# Designing a minibinder against an immunity protein 30 domain

A tyrosine on a target loop is the landmark of this site, with several residues of the starting binder gathered around its ring. Nearby lie more aromatic side chains and a series of acidic ones. The target is a bacterial immunity protein 30 domain-containing protein, and the binder is a 70-residue, three-helix minibinder.

Target sequence: MSKEFDIYYGEEEFKTVDGGIEDIQAVLMGEDIHAKERLLFYLDWYMDPYYNKDLSVIKEPLKELLQKIVITDNDTDIIEEAIHLLESYTDGPYAILETNKDNISKEFQHKIFYLLSDNI

Starting binder: GPNPELAVYKFYKGARRFIEGNPAAERLFLRFASIVLNGGLSPEEYMKLKVDAMRAIRKEYAKKLAEEAQ

The predicted pose of the binder on its target:
């Protein structure tokens, strides 16, 4: 019973986040799309306030990293999940997105505009 | 301890562009919110509920976009 419901807490993803922002960046800026997807899914758990984790050390570096993913990644599912995390768990301003908005694919321009226009 | 009110608010922030103008997606959000605010969820139960709700909401949004493109 418990094993069937433990798939949300992969040991590899836990170790990556426990290793800090440099380890997170190495995965999310890497070439292994499946590893990136799994880590972004884990981050949806990690950043969720339901669990009352202390994010004070990692939150701002992670916010910057997620913005870099949106402007540089080529995989639409990865970009969508990065936007989801920014929308859900962070607040503006989003300087990296604002400075580079012309480099964001047209597919995501509406989503980015929504994110940038109202973050109160 | 858990913070269900803030969790529901953050879920809404991440879902609002899928919900606005879409009654089916709104009902899915309200069901999610009702269950979470009622409490008593284990971490595993909460995570599954959140993932399932967001997938369902995004699916309703995709259906709306497909219908509007017709």
């Amino acid at each position: 019973m418990s094993k069937e419901f433990d798939i949300y807490y992969g040991e590899e993803e836990f170790k990556t986040v426990d290793g800090g922002i440099e380890d997170i960046q190495a995965v999310l800026m890497g070439e292994d799309i499946h590893a990136k997807e799994r880590l972004l899914f884990y981050l949806d758990w990690y950043m969720d306030p339901y669990y009352n984790k202390d994010l004070s050390v990692i939150k701002e570096p992670l916010k910057e990293l997620l913005q870099k993913i949106v402007i540089t990644d080529n995989d639409t599912d990865i970009i969508e999940e990065a936007i989801h995390l920014l929308e859900s768990y962070t607040d503006g301003p989003y300087a990296i997105l604002e400075t580079n908005k012309d480099n964001i694919s047209k597919e995501f321009q509406h989503k980015i505009f929504y994110l940038l226009s109202d973050n109160i | 301890g858990p913070n269900p009110e803030l969790a529901v608010y953050k879920f809404y922030k991440g879902a609002r562009r899928f919900i606005e103008g879409n009654p089916a997606a709104e009902r899915l959000f309200l069901r999610f919110a009702s269950i979470v605010l009622n409490g008593g969820l284990s971490p595993e139960e909460y995570m599954k509920l959140k993932v399932d709700a967001m997938r369902a909401i995004r699916k309703e949004y995709a259906k709306k976009l497909a219908e509007e493109a017709q």

All structures and effects here come from computation, and none from experiment. Mutations are always in the binder, and each trial builds on the current lead, initially the starting design.

## Around the target's tyrosine loop and acidic residues

Trial 1 assesses G39S, and the binder is predicted to perform about like the current lead. Position 39, in the loop before helix 3, makes no steady target contact as either glycine or serine. Binder L41 gains a backbone hydrogen bond to the landmark tyrosine, target Y50, without evident benefit. G39 stays.

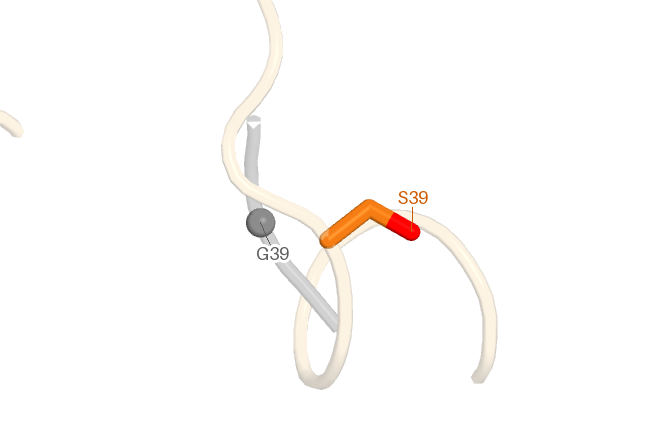
G39S, with no target residue near enough to draw; close-ups show old side chains in gray, new ones in orange and target residues in blue. The close-ups each come from a single predicted structure, whose polar contacts are dashed; the discussion ignores those that don't recur across predictions.

In trial 2, the P2F/P43I variant's predicted affinity falls sharply. In the current lead, binder P2 rests on target Y50, while P43, at the start of helix 3, packs against target Y51 and hydrogen-bonds through its backbone to Y9 and Y51. The variant cannot be placed reliably on the target. Either proline may help shape the backbone here, but their effects cannot be separated.

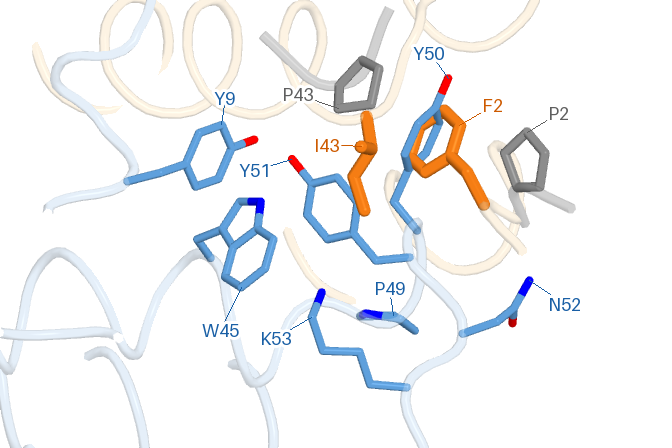
P2F/P43I laid onto the earlier pose, near target Y9, W45 and P49 through K53.

Trial 3, K13N/R58L, is computed to be highly unfavorable for binding. Binder K13 in helix 1 normally forms a salt bridge with target D91 and a hydrogen bond to the T90 backbone, and binder R58 in helix 3 pairs with target E81. Neutral replacements cannot form those salt bridges, which may be why no dependable binding pose emerges.

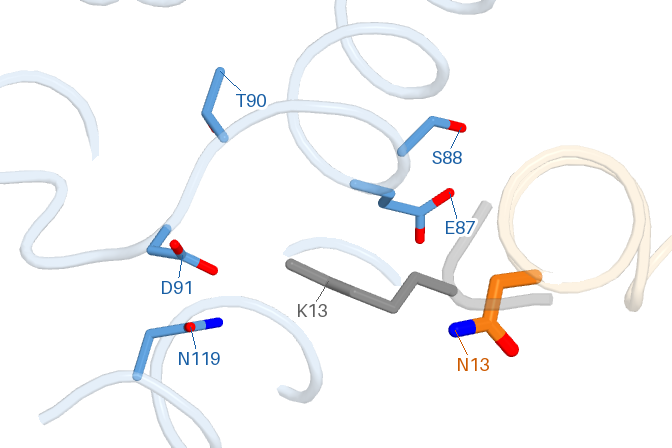
K13N beside target E87, S88, T90 and D91.

Carrying A7L/K50L/M54Q in trial 4, the modelled complex appears far less stable than the current lead, and its arrangement is uncertain. Binder A7 had touched target Y50, and M54 had only grazed target H84. Binder K50 had bridged target D44 and D48 and hydrogen-bonded to Y89. Leucine can do none of that polar work, making K50L a plausible culprit, though it is not tested alone.

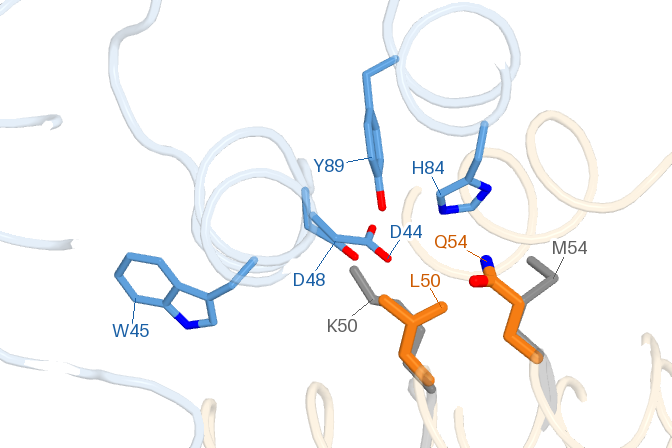
K50L/M54Q laid onto the earlier pose, near target D44, W45, D48, H84 and Y89.

In trial 5, the predicted effect of P43H on binding is a large reduction. No convincing pose replaces the one in which proline sits against target Y51. A polar imidazole may be a poor match for this aromatic corner.

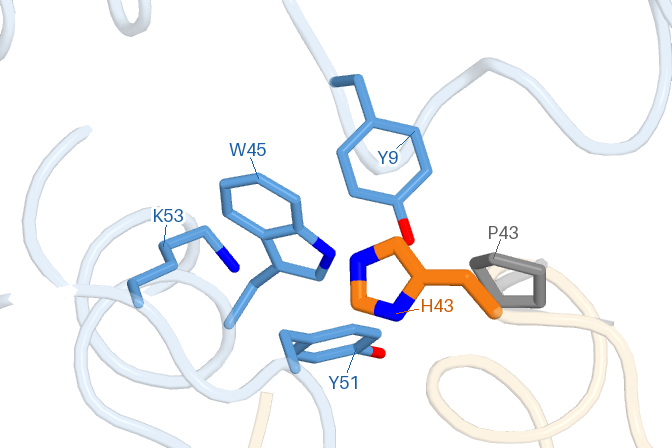
P43H laid onto the earlier pose, near target Y9, W45, Y51 and K53.

Trial 6 sets P4L/L6I/P43W against the current lead, and predicted binding is much weaker. Binder P4 and L6, early in helix 1, had packed on target Y50 and P49, respectively. Tryptophan might be too bulky at position 43, but with three mutations and no trustworthy pose the cause stays open.

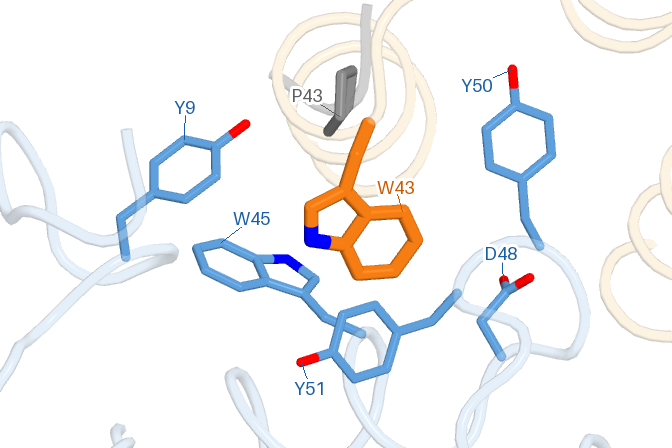
P43W beside target Y9, W45, D48, Y50 and Y51.

Trial 7 assesses F18D, and the binder is predicted to underperform the current lead. Binder F18, in helix 1, only brushes target E80. The variant's placement is uncertain, but a carboxylate so near a glutamate would be expected to repel it. The starting design remains the current lead.

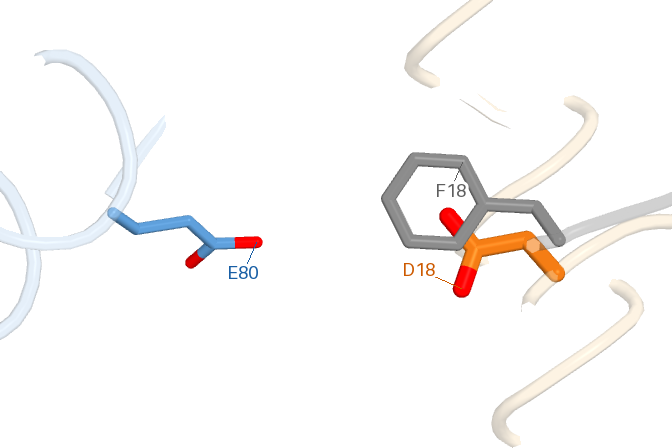
F18D next to target E80.

In trial 8, the K10A/F18Y/P43L variant's predicted affinity rises sharply. Binder A10, in helix 1, keeps the lysine's packing on target P49 and Y89 while giving up S88. The new hydroxyl of Y18 hydrogen-bonds to target E80. Binder L43 trades proline's backbone hydrogen bonds for broader packing across target W45, Y50 and Y51, a natural setting for a flexible aliphatic side chain.

Elsewhere, binder N3 shifts its backbone hydrogen bond from target Y50 to P49, and binder L41 gains one to Y50. Binder K13 and Y46 stop packing on target E87 and Y51, respectively. No single mutation can take the credit, and all three pass into the current lead.

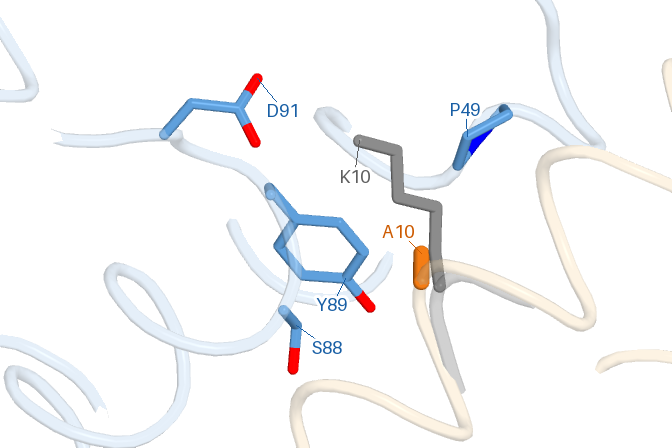
K10A beside target P49, S88, Y89 and D91.

Trial 9, R16E/L43F/K50R, is predicted to be strongly unfavorable. Binder R16, in helix 1, had packed on target Y114 and paired with D118; glutamate instead brings a like charge close to D118. Binder F43 reaches target Y9 and keeps W45 and Y51 but leaves Y50, while binder R50 retains the lysine's polar partners. Binder N3 also loses its bond to target P49. The charge reversal is an obvious liability, though the other mutations may contribute.

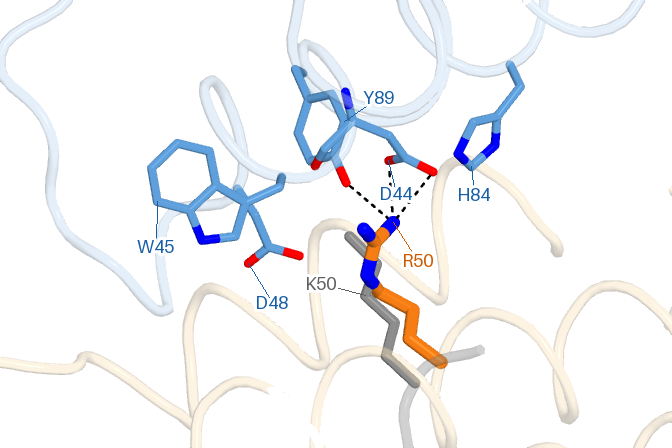
K50R among target D44, W45, D48, H84 and Y89.

## Against the target's W45 and neighboring helices

With A10L/L43G in trial 10, the computed complex appears much less stable than the current lead, and its geometry is unresolved. Glycine removes the side chain that spans target W45, Y50 and Y51, while leucine adds bulk where alanine meets target P49 and Y89. Either change could account for the loss.

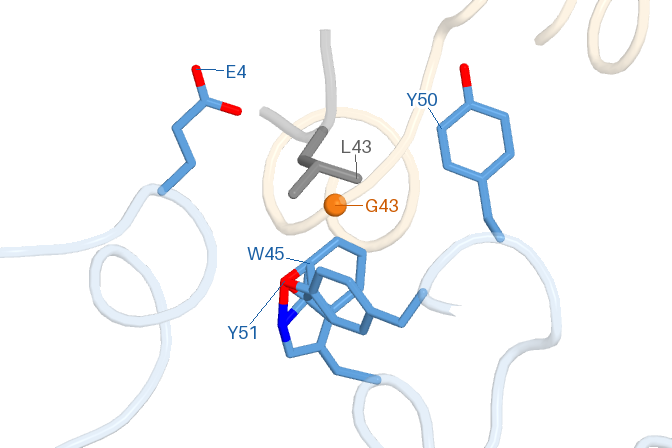
L43G laid onto the earlier pose, near target E4, W45, Y50 and Y51.

In trial 11, Y46D brings a large reduction in predicted binding. Binder Y46, in helix 3, packs on target D48 and Y50 and hydrogen-bonds to D48. Aspartate removes the ring and would put one negative charge beside another, which probably explains why the variant finds no settled pose.

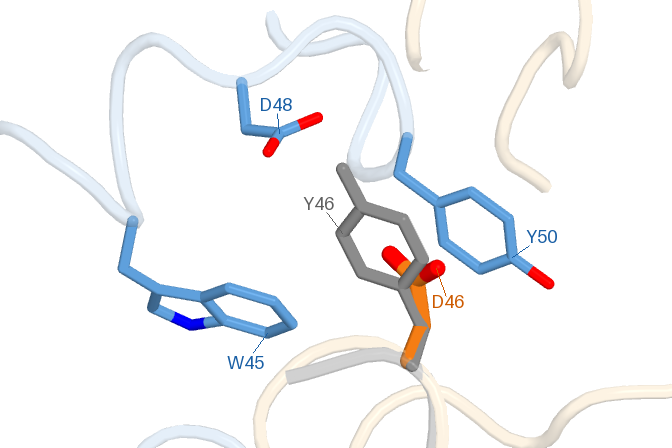
Y46D laid onto the earlier pose, near target W45, D48 and Y50.

Trial 12 compares E44N/M47F with the current lead, and predicted binding is stronger. Both positions are in helix 3. Binder residue 44 stays peripheral, skimming target E4 and I7 as glutamate and M1 and F5 as asparagine. Residue 47 packs on target W45 before and after, so the contacts alone do not explain the gain. Removing a charge near target E4 could help, as could a rigid ring against the tryptophan. Both mutations are kept.

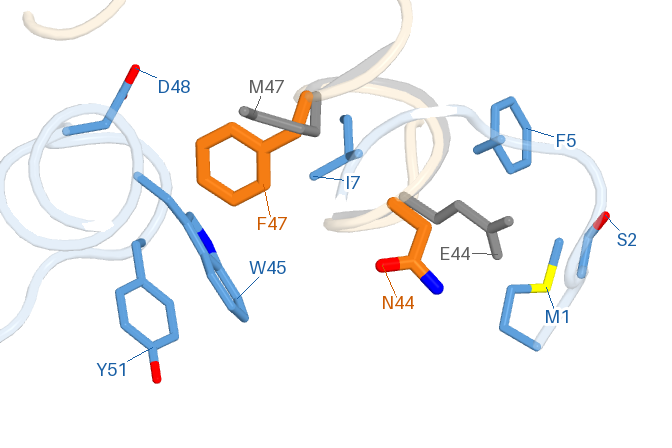
E44N/M47F near target M1, S2, F5, I7, W45, D48 and Y51.

Trial 13 assesses Y18K, and the binder is predicted to outperform the current lead. The hydrogen bond to target E80 disappears and lysine makes no steady contact, while binder F47 gains packing on target F41 and binder M54 on target H84. Longer-range attraction to this acidic surface is a reasonable inference, consistent with the poorer result for aspartate at the same position. K18 is carried forward.

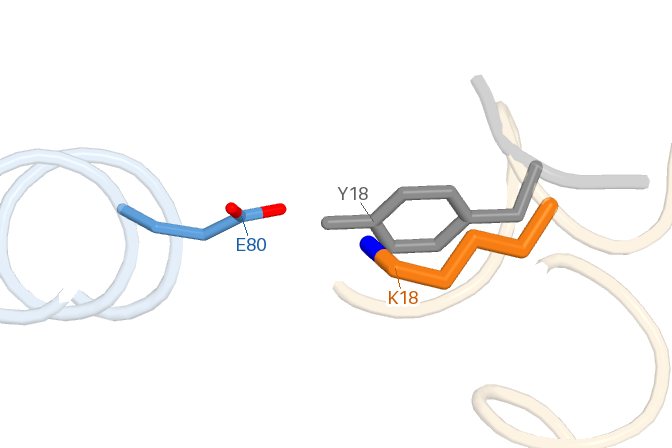
Y18K next to target E80.

In trial 14, the R16A variant's predicted affinity drops steeply, and its position on the target becomes uncertain. Alanine can neither lie along target Y114 nor pair with D118. Since it introduces no repelling charge, the result suggests that arginine's own contacts matter.

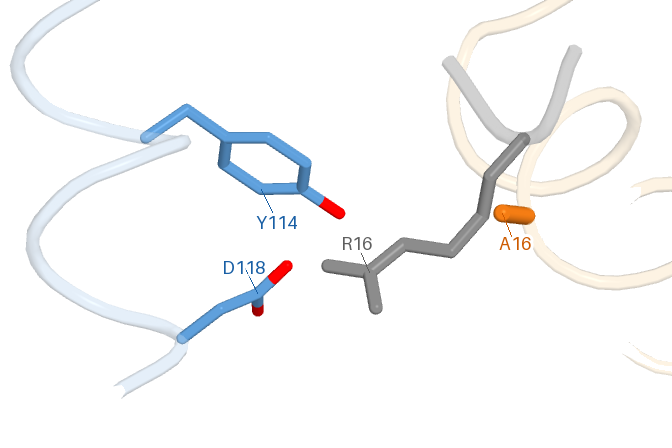
R16A laid onto the earlier pose, near target Y114 and D118.

Trial 15, F47W, has essentially no effect on predicted binding. Binder F47 packs on target F5, F41 and W45. Tryptophan keeps the latter two and exchanges F5 for I7 and D44, while binder R16 loses its packing on target Y114. The patch seems to accept either ring without rewarding the larger one, so F47 stays.

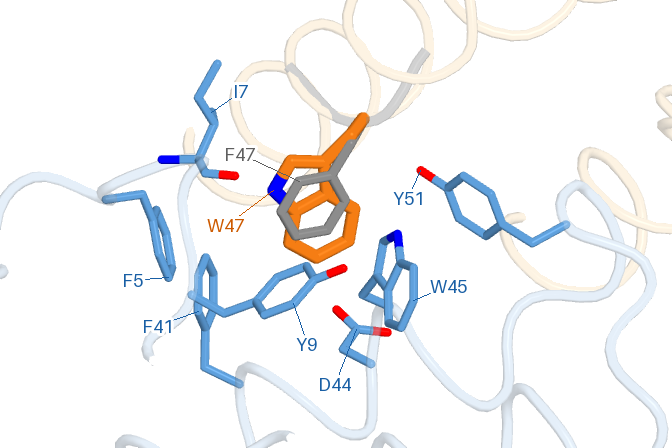
F47W among target F5, I7, Y9, F41, D44, W45 and Y51.

Carrying K50R alone in trial 16, the modelled complex appears far less stable than the current lead. Arginine preserves the salt bridges to target D44 and D48 and the hydrogen bond to Y89, but the surroundings shift. Binder V36 comes off target Y50 and binder L43 off target W45. Binder N3 moves its backbone bond from target P49 back to Y50, and binder Y46 regains target Y51. The larger guanidinium group may satisfy the same partners only by disturbing nearby packing, which would also fit trial 9.

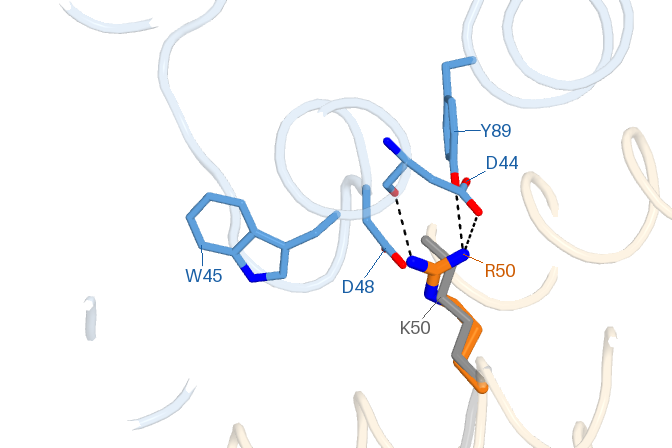
K50R among target D44, W45, D48 and Y89.

## The interface as a whole

The best design comes from trial 13 and differs from the start by K10A/F18K/P43L/E44N/M47F. It is predicted to bind far better than the starting design, with a confidently modelled interface.

Final binder: GPNPELAVYAFYKGARRKIEGNPAAERLFLRFASIVLNGGLSLNEYFKLKVDAMRAIRKEYAKKLAEEAQ

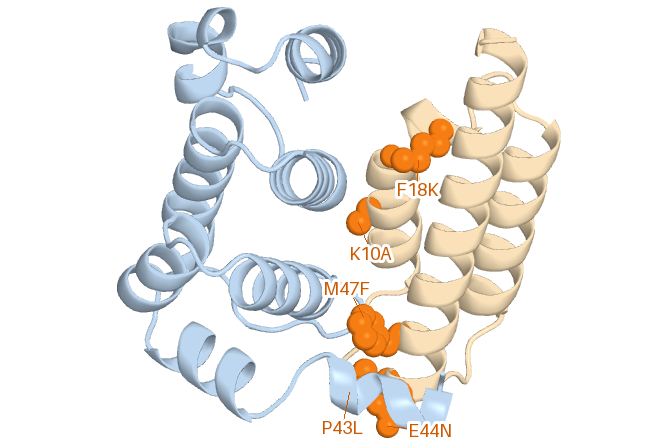
The final complex, with the target in pale blue, the binder in pale orange and side chains that differ from the start as orange spheres.

The predictions favor a binder that encloses the target's P49–Y51 loop and covers the adjacent W45. Binder P2, L6, A7 and V36 supply nonpolar packing on the loop, with tyrosine at 46 and either phenylalanine or tryptophan at 47 lying against W45. Alanine at 10, leucine at 43 and asparagine at 44 belong to the best combination, although none is tested alone.

Around that core, the predictions favor positive charge facing the target's acids: lysine specifically at binder position 50 for D44 and D48, arginine at 16 for D118 and Y114, and lysine at 18 near E80. Binder K13, R17 and R58 add modelled salt bridges to target D91, E87 and E81, respectively. They disfavor acidic residues at binder positions 16, 18 and 46, alanine at 16, histidine at 43, and arginine at 50, even though it keeps the lysine's charge.